# A minibinder against a strand and helix of a DUF38 domain

A tryptophan on an exposed β-strand marked the binding site on the target, a DUF38 domain-containing protein from Caenorhabditis. Beside it lay a helix with a nonpolar face bordered by charged residues.

Target sequence: MQLESTKDWDLYLDRCPDLGVGFARKFMDIDVNIRSSLNFGSVSNETIDDFIERMGDLKIFDRTDALVRFETNNPEKHMIMKKFERRQYSREHRFVMVVVSADIEASQYDNYLFG

Starting 94-residue minibinder: QHHYLYIPPEHQDFLQHLLNAVKAEEGIDKAVEMFINIVLGAKDPEKDFKKNLKFLEKQAIKYYKKKGLDIKKFKKEFKEFSKYMIKAIKEFLQ

The two are predicted to dock like this:
């Protein structure tokens, strides 16, 4: 499998959570470029712990109530995923996941998550 | 460049229902992987997506037969879902 362009993917999957997890797993496997991102929603109150459980065996490097950092199949690349709580006028919680260098510091997470 | 895939809510509901039905026959990881590999890995995306859609339909119908569910309604909804998704996948991959 070869993708020819930069991989900033906006996926609006608020009603199909299994597909969101599936895309996240695939991003771990196919060595996408740094700053490639997935954005998906959930109408349920799914937590970071629920996401970790769905993903299976992750090698976790950082974890909070709202964020997890884990290794991809490329040891030079990690993924960070942050849960954004539903805002007043939004129907769903948002999960944003981005591929980053394994060398980033926690102070850099927002630069990748917000662009 | 951003790659944007929009799936309307009714098609997302159907897709989750389809995956649940195929999960009973093949397991959830395989059903999700078959759908996703079309989008991300296909040499001929439209041809490969159509092939895998036929497989997913076949597995879901096995489930519908076992449960006595309405196969005619499923086939009608699957046809509409498939038509939309083929167009959306072609646009997403450009």
């Amino acid at each position: 499998m070869q993708l020819e362009s930069t991989k900033d993917w906006d996926l609006y999957l608020d009603r199909c959570p299994d597909l969101g997890v599936g895309f996240a797993r695939k991003f771990m496997d196919i060595d996408v470029n740094i700053r490639s991102s997935l954005n998906f929603g959930s109408v349920s109150n799914e937590t970071i712990d629920d996401f970790i459980e769905r993903m299976g065996d992750l090698k976790i490097f950082d974890r909070t109530d709202a964020l997890v950092r884990f290794e991809t199949n490329n040891p030079e690349k990690h993924m960070i995923m942050k849960k954004f709580e539903r805002r007043q006028y939004s129907r769903e919680h948002r999960f944003v996941m981005v591929v980053v260098s394994a060398d980033i510091e926690a102070s850099q997470y927002d630069n990748y998550l917000f662009g | 460049q951003h790659h944007y895939l929009y799936i309307p809510p009714e098609h997302q509901d159907f897709l989750q229902h389809l995956l649940n039905a195929v999960k009973a026959e093949e397991g959830i990881d395989k059903a999700v992987e078959m759908f996703i590999n079309i989008v991300l890995g296909a040499k001929d995306p439209e041809k490969d997506f159509k092939k895998n859609l036929k497989f997913l339909e076949k597995q879901a119908i096995k489930y519908y037969k076992k449960k006595g569910l309405d196969i005619k309604k499923f086939k009608k909804e699957f046809k509409e879902f498939s038509k939309y998704m083929i167009k959306a996948i072609k646009e997403f991959l450009q």

The binder's first strand paired with the target strand around Trp9, its first helix met target Arg15 and Cys16, and its second helix covered target Asp18 to Lys26. All structures and binding outcomes here were predictions, with no affinity measurements behind them. Each candidate carried mutations in the best binder so far, called the template, and was compared with it.

## The first helix and the paired strands

The Asp13Asn+Leu15Phe candidate was predicted to engage the target less strongly than the template did. Binder Asp13 had formed a salt bridge with target Arg15, and binder Leu15 had rested against target Cys16 and Leu19. The candidate could not be docked reliably, and either the lost charge or the bulkier ring may have been responsible.

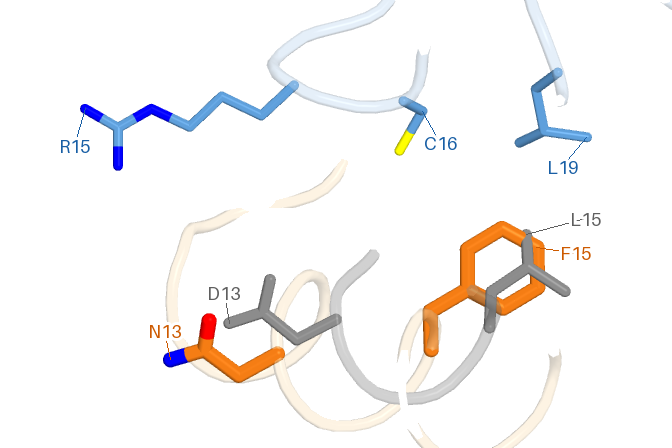
Asp13Asn+Leu15Phe near target Arg15, Cys16 and Leu19, with old side chains in gray, new ones in orange and target residues in blue. Throughout, dashed lines are the polar contacts of just the one model drawn; some don't hold up in repeat predictions, and the text doesn't count them.

Incorporating Leu5Phe left predicted affinity about the same, and the template was retained. Like leucine, phenylalanine touched target Leu11 and kept the backbone hydrogen bonding to target Asp10, suggesting that the ring was tolerated but added little.

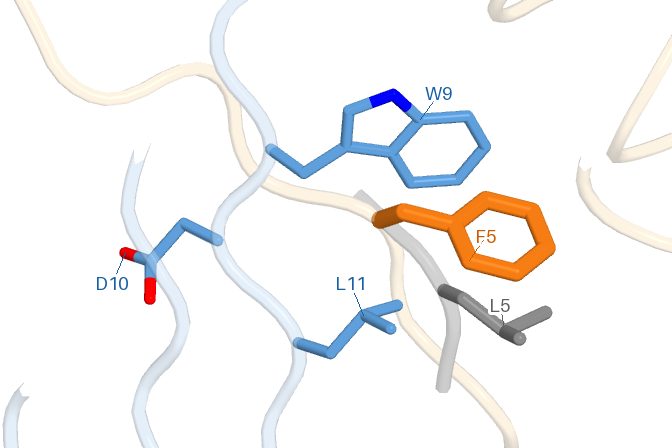
Leu5Phe beside target Trp9, Asp10 and Leu11.

Asp13Glu+Val32Glu was a probable impairment. Binder Asp13 had paired with target Arg15, while binder Val32 had lain against target Asp18 and Gly22. No dependable binding mode emerged. The first mutation preserved charge, whereas the second brought an acid toward Asp18, a plausible but unisolated cause.

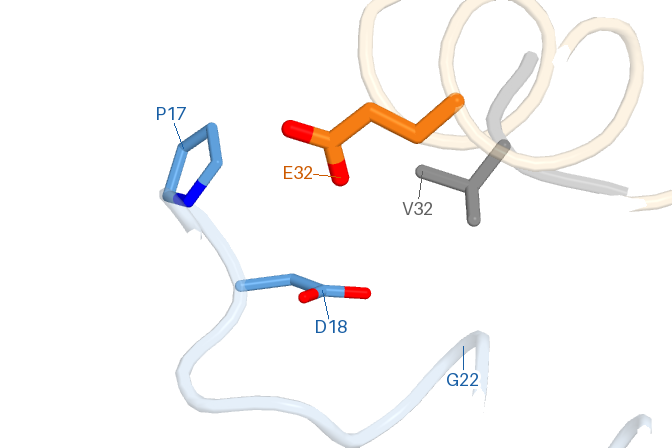
Val32Glu near target Pro17, Asp18 and Gly22.

The Leu5Asp+Leu40Gln candidate bound less strongly than the template in the model. Binder Leu5 had contacted target Leu11, and binder Leu40 had nestled among target Trp9, Phe23 and Lys26. The candidate's placement was uncertain, perhaps because polar groups are costly to bury against these largely nonpolar surfaces.

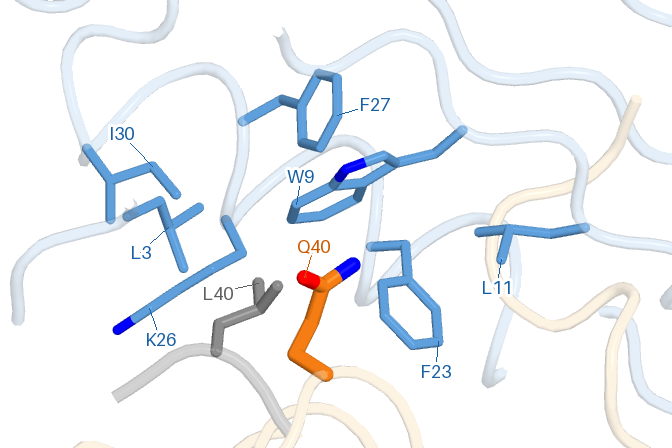
Leu40Gln, laid onto the earlier design's pose, near target Trp9, Phe23 and Lys26.

Introducing Leu15Ile reduced predicted affinity. The binder's leucine had fitted against target Cys16 and Leu19, but the isoleucine candidate gave no trustworthy complex. Since the two are isomers, shape or helix propensity probably mattered here beyond hydrophobicity alone.

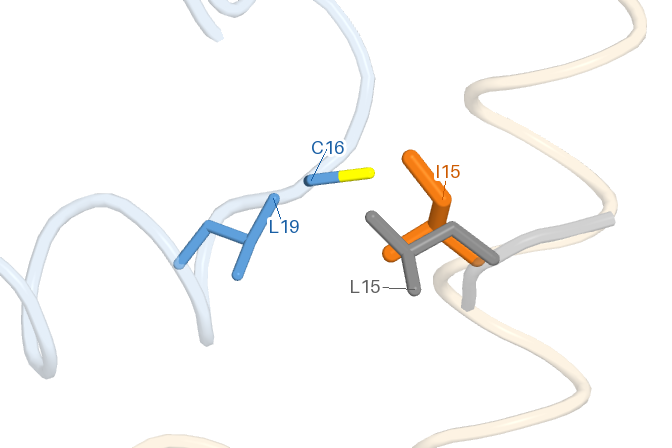
Leu15Ile beside target Cys16 and Leu19.

His3Arg+Gly41Trp registered as a likely setback. Binder His3 had lain against target Trp9 and made backbone hydrogen bonds to target Asp8 and Asp10, while binder Gly41 had no persistent contact. Without a reliable model of the complex, the loss could not be traced to either mutation.

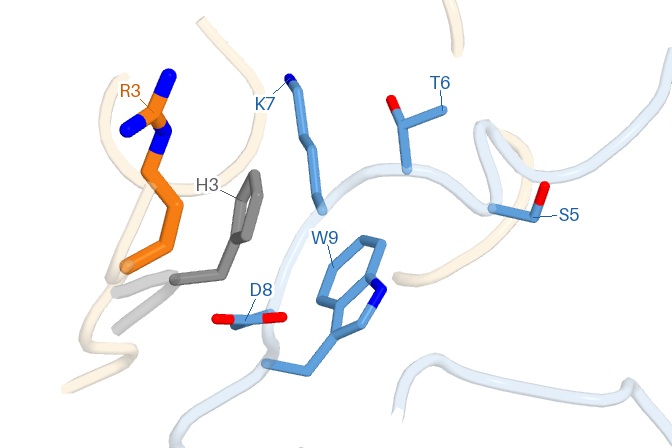
His3Arg beside target Lys7, Asp8 and Trp9.

## The strand edge and the target helix

The Tyr4Thr+Asp29Glu candidate was predicted to engage the target far more strongly and became the template. Binder Tyr4 had touched target Asp10 and Tyr12, whereas threonine touched only Tyr12. Binder Asp29 had formed a salt bridge with target Arg25, which glutamate did not steadily maintain. Elsewhere, binder Ile7 gained backbone hydrogen bonding to target Tyr12 and binder Val32 reached target Leu19, although binder Gln16 lost its hydrogen bond to target Asp18. Threonine favors β-strands and may have helped extend the pairing, but neither mutation was tested alone.

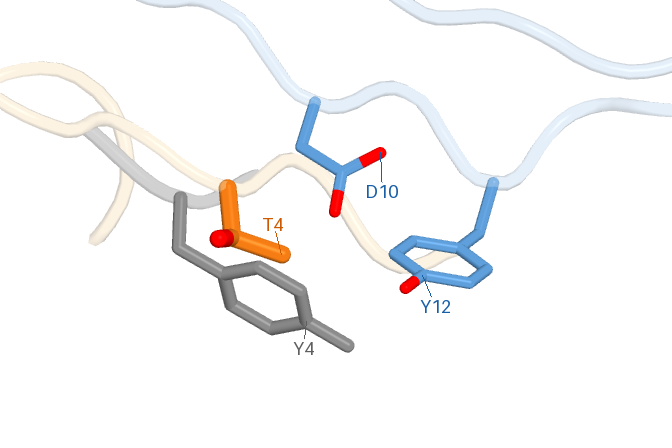
Tyr4Thr beside target Asp10 and Tyr12.

Incorporating Gln12Tyr+Leu15Glu lowered computed affinity. Binder Gln12 had hydrogen bonded to the target backbone at Tyr12, Asp14 and Arg15. Tyrosine instead lay against target Arg15 and Arg91, hydrogen bonding to the latter. Binder Glu15 traded leucine's contacts with target Cys16 and Leu19 for a salt bridge to Arg15. The binder shifted and lost backbone pairing with target Asp8 and Asp10, which the new polar contacts apparently could not offset.

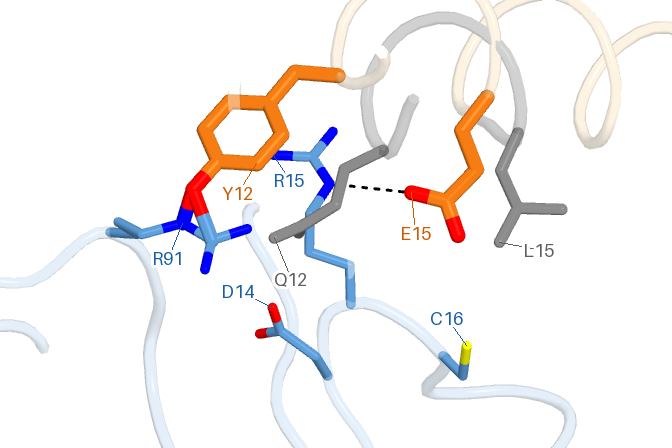
Gln12Tyr+Leu15Glu near target Asp14, Arg15, Cys16 and Arg91, with the old binder laid onto the new pose.

Ile36Ala was a probable impairment, and a large one. Binder Ile36 had covered target Gly22 and Phe23. Alanine touched Phe23 and Lys26 but no longer Gly22, and binder Ile7 lost its backbone bonding to target Tyr12. A methyl group was presumably too small to fill the space above the glycine.

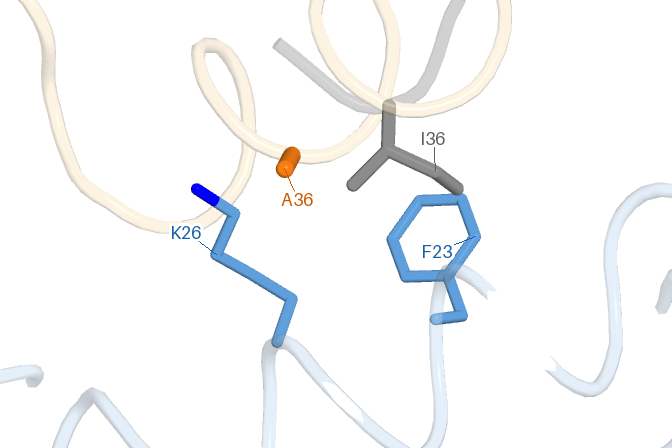
Ile36Ala near target Phe23 and Lys26, with the old binder laid onto the new pose.

The Gln1Ser+Asn37Asp candidate engaged the target more strongly in the prediction and was adopted as the template. Binder Gln1 had made backbone hydrogen bonding to target Asp8, and serine extended this to target Thr6. At binder position 37, a hydrogen bond to target Lys26 became a salt bridge. Longer strand pairing, charge complementarity or both could have produced the gain.

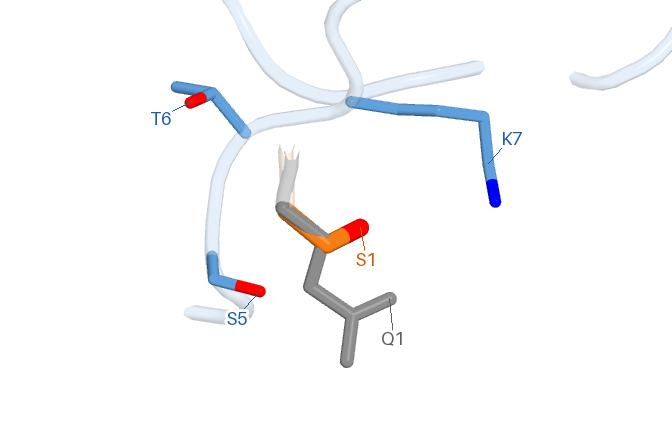
Gln1Ser beside target Ser5, Thr6 and Lys7.

## The face of the second helix

Introducing Val32Ser+Glu33Asn sharply reduced predicted affinity. Binder Val32 had sat against target Asp18 and Leu19, which serine only grazed, and binder position 33 made no lasting contact in either form. Binder Ser1 also lost its backbone pairing, and binder His3 came away from target Trp9. Weaker nonpolar contact may have loosened the interface, though both replacements are also modest helix formers.

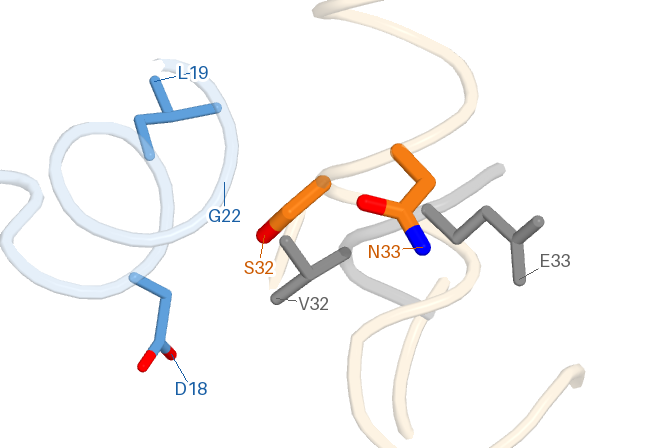
Val32Ser+Glu33Asn near target Asp18, Leu19 and Gly22.

Asp13Glu+Val32Glu, applied to the updated template, was a probable major impairment. Binder Glu13 kept the salt bridge to target Arg15. Binder Glu32 still touched target Asp18 and Leu19 but placed its negative charge close to Asp18, and binder Ile28 lost contact with that aspartate. Repulsion at position 32 was therefore the likelier explanation.

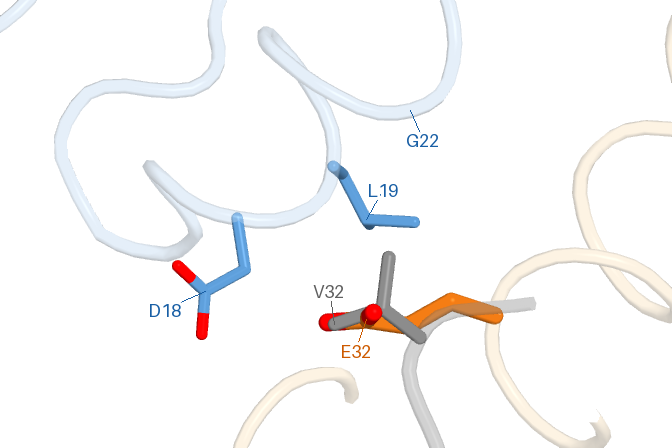
Val32Glu beside target Asp18, Leu19 and Gly22.

The Ile36Ala variant of this template was predicted to bind far less strongly. Isoleucine had spanned target Leu19, Gly22, Phe23 and Lys26, whereas alanine reached only Phe23. Binder Leu5 also lost contact with Phe23. As before, the result suggested that this position needed nonpolar bulk.

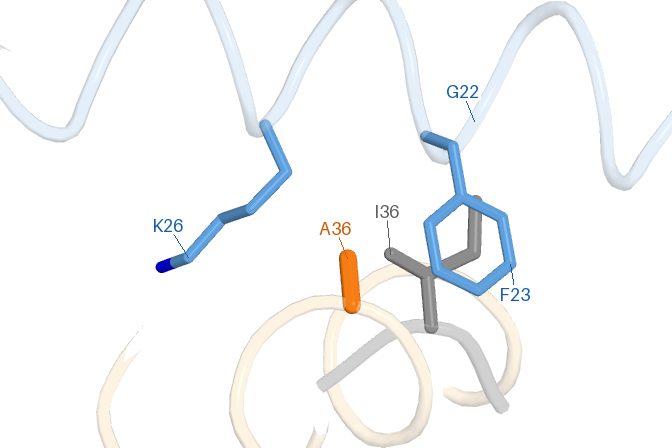
Ile36Ala near target Gly22, Phe23 and Lys26, with the old binder laid onto the new pose.

## The paired strands and the flanking helices

Incorporating Leu5Met+Ile28Arg greatly lowered computed affinity. Methionine preserved the backbone bonds to target Asp10 and Tyr12, but touched target Leu13 in place of Phe23. Binder Ile28 had leaned on target Asp18; arginine formed a salt bridge with it while also approaching the positively charged target Arg54. The lost aromatic contact or that repulsion may have outweighed the new ion pair.

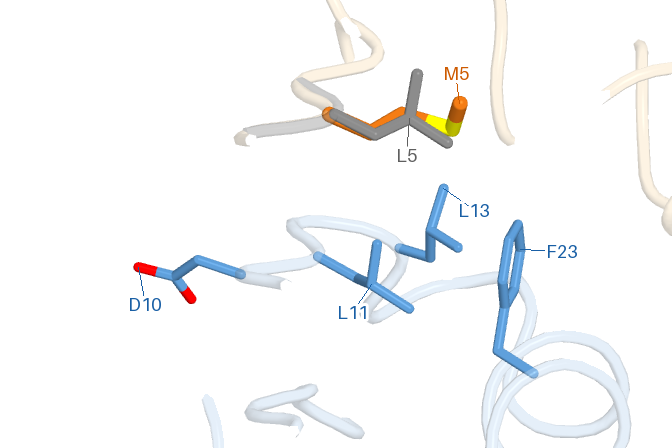
Leu5Met among target Asp10, Leu11, Leu13 and Phe23.

Ser1Leu+Glu29Asp emerged as a likely severe setback. Binder Ser1 had paired through its backbone with target Thr6 and Asp8, but leucine scarcely met them. Binder Glu29 reached target Arg25 in this model of the template, while aspartate made no stable contact. Fraying of the strand end was a plausible contributor, although the mutations were not separated.

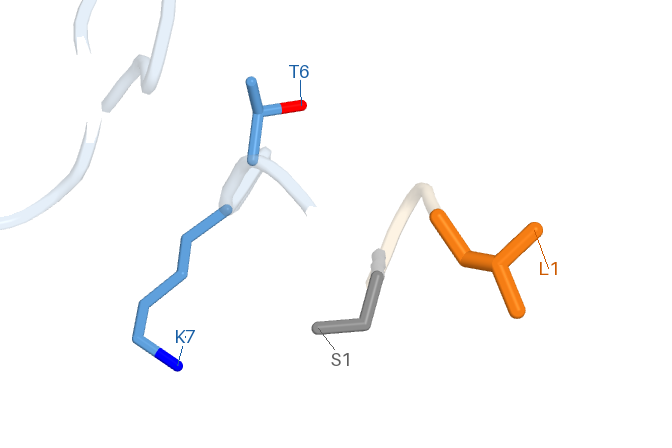
Ser1Leu beside target Thr6 and Lys7.

The Leu5Trp candidate engaged the target far less strongly than the template in the model. Tryptophan kept leucine's backbone bonds and its contact with target Phe23, and also touched target Leu11. However, binder Ile7 lost its pairing with target Tyr12, binder Gln12 its hydrogen bond to target Asp14, and binder Phe92 its contact with Leu11. Although phenylalanine had been tolerated in the starting design, the larger indole apparently displaced its neighbors.

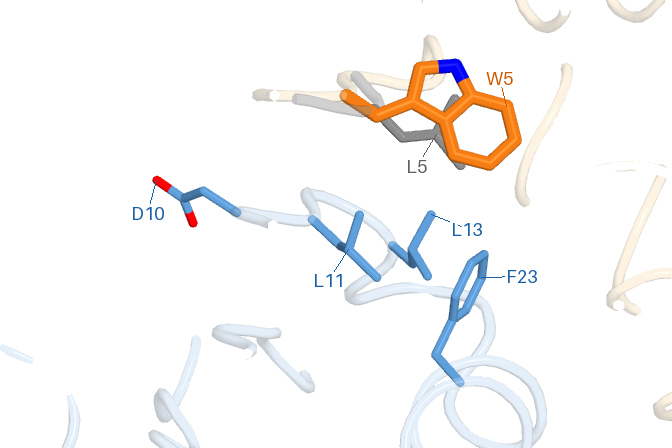
Leu5Trp among target Asp10, Leu11, Leu13 and Phe23.

Introducing Ile89Val boosted predicted affinity, and the candidate became the template. Neither residue at this position in the binder's fourth helix touched the target consistently, so the contacts did not explain the gain.

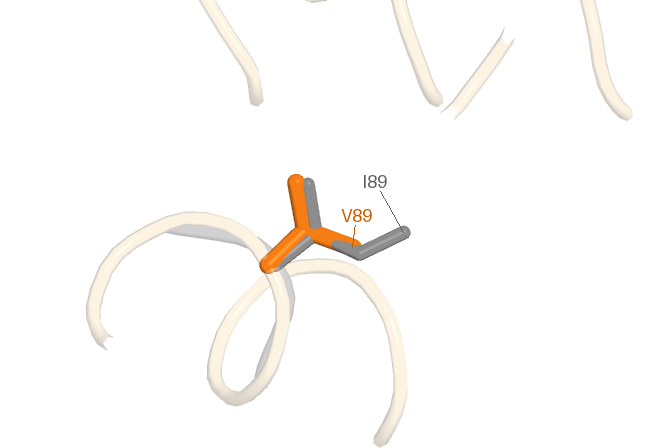
Ile89Val, with no target residue close enough to be drawn.

Glu29Asp+Phe92Met was a probable impairment of large size. Binder Asp29 formed a salt bridge with target Arg25, which Glu29 had not held in this template. Binder Phe92 had touched target Trp9 and Leu11, but methionine retained only Trp9. Binder Ser1, Leu5 and Tyr6 also lost contacts with target Thr6, Phe23 and Tyr12, respectively. The ring may have braced the paired strands, though both candidates that restored Asp29 fared poorly, leaving the cause open.

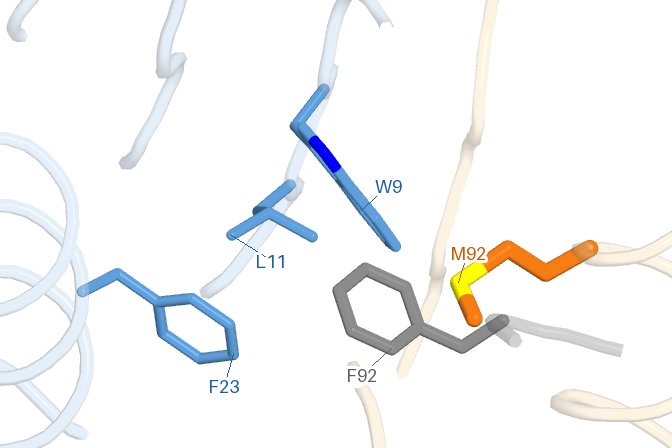
Phe92Met near target Trp9, Leu11 and Phe23.

## The interface as a whole

The best design carried Gln1Ser+Tyr4Thr+Asp29Glu+Asn37Asp+Ile89Val. It was predicted to bind far better than the starting design, with a confidently modelled interface.

Final sequence: SHHTLYIPPEHQDFLQHLLNAVKAEEGIEKAVEMFIDIVLGAKDPEKDFKKNLKFLEKQAIKYYKKKGLDIKKFKKEFKEFSKYMIKAVKEFLQ

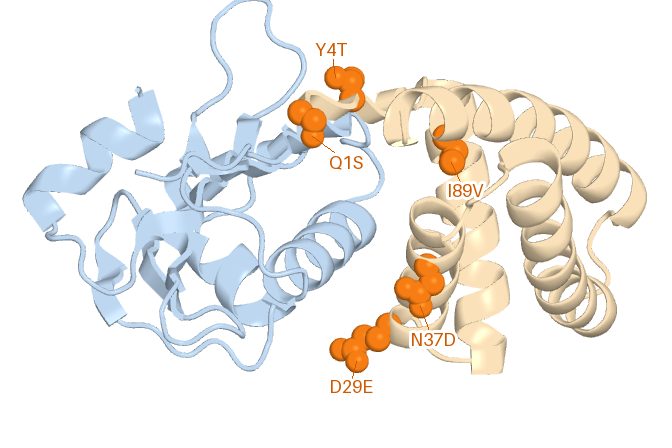
The whole final complex, with the target in pale blue, the binder in pale orange and side chains that differ from the start as orange spheres.

The predictions favored a binder strand paired with the target from Thr6 to Tyr12, through the backbones of binder Ser1, His3, Leu5 and Ile7, with threonine at position 4. They also favored closely fitted nonpolar side chains: binder Leu15 against target Cys16 and Leu19, Val32 against target Asp18 and Leu19, Ile36 over target Gly22 and Phe23, and Leu40 and Phe92 around target Trp9. At the rim, the preferred design used binder Gln12 to hydrogen bond with the target loop at Asp14 and Arg15, and binder Asp13 and Asp37 to meet target Arg15 and Lys26.

Single mutations argued against tryptophan at binder position 5, isoleucine at 15 and alanine at 36, and for valine at 89. Combined mutations argued more tentatively against polar residues in the nonpolar patch, especially an acid facing target Asp18. The predictions did not favor new salt bridges when they came with a loss of strand pairing or nonpolar fit.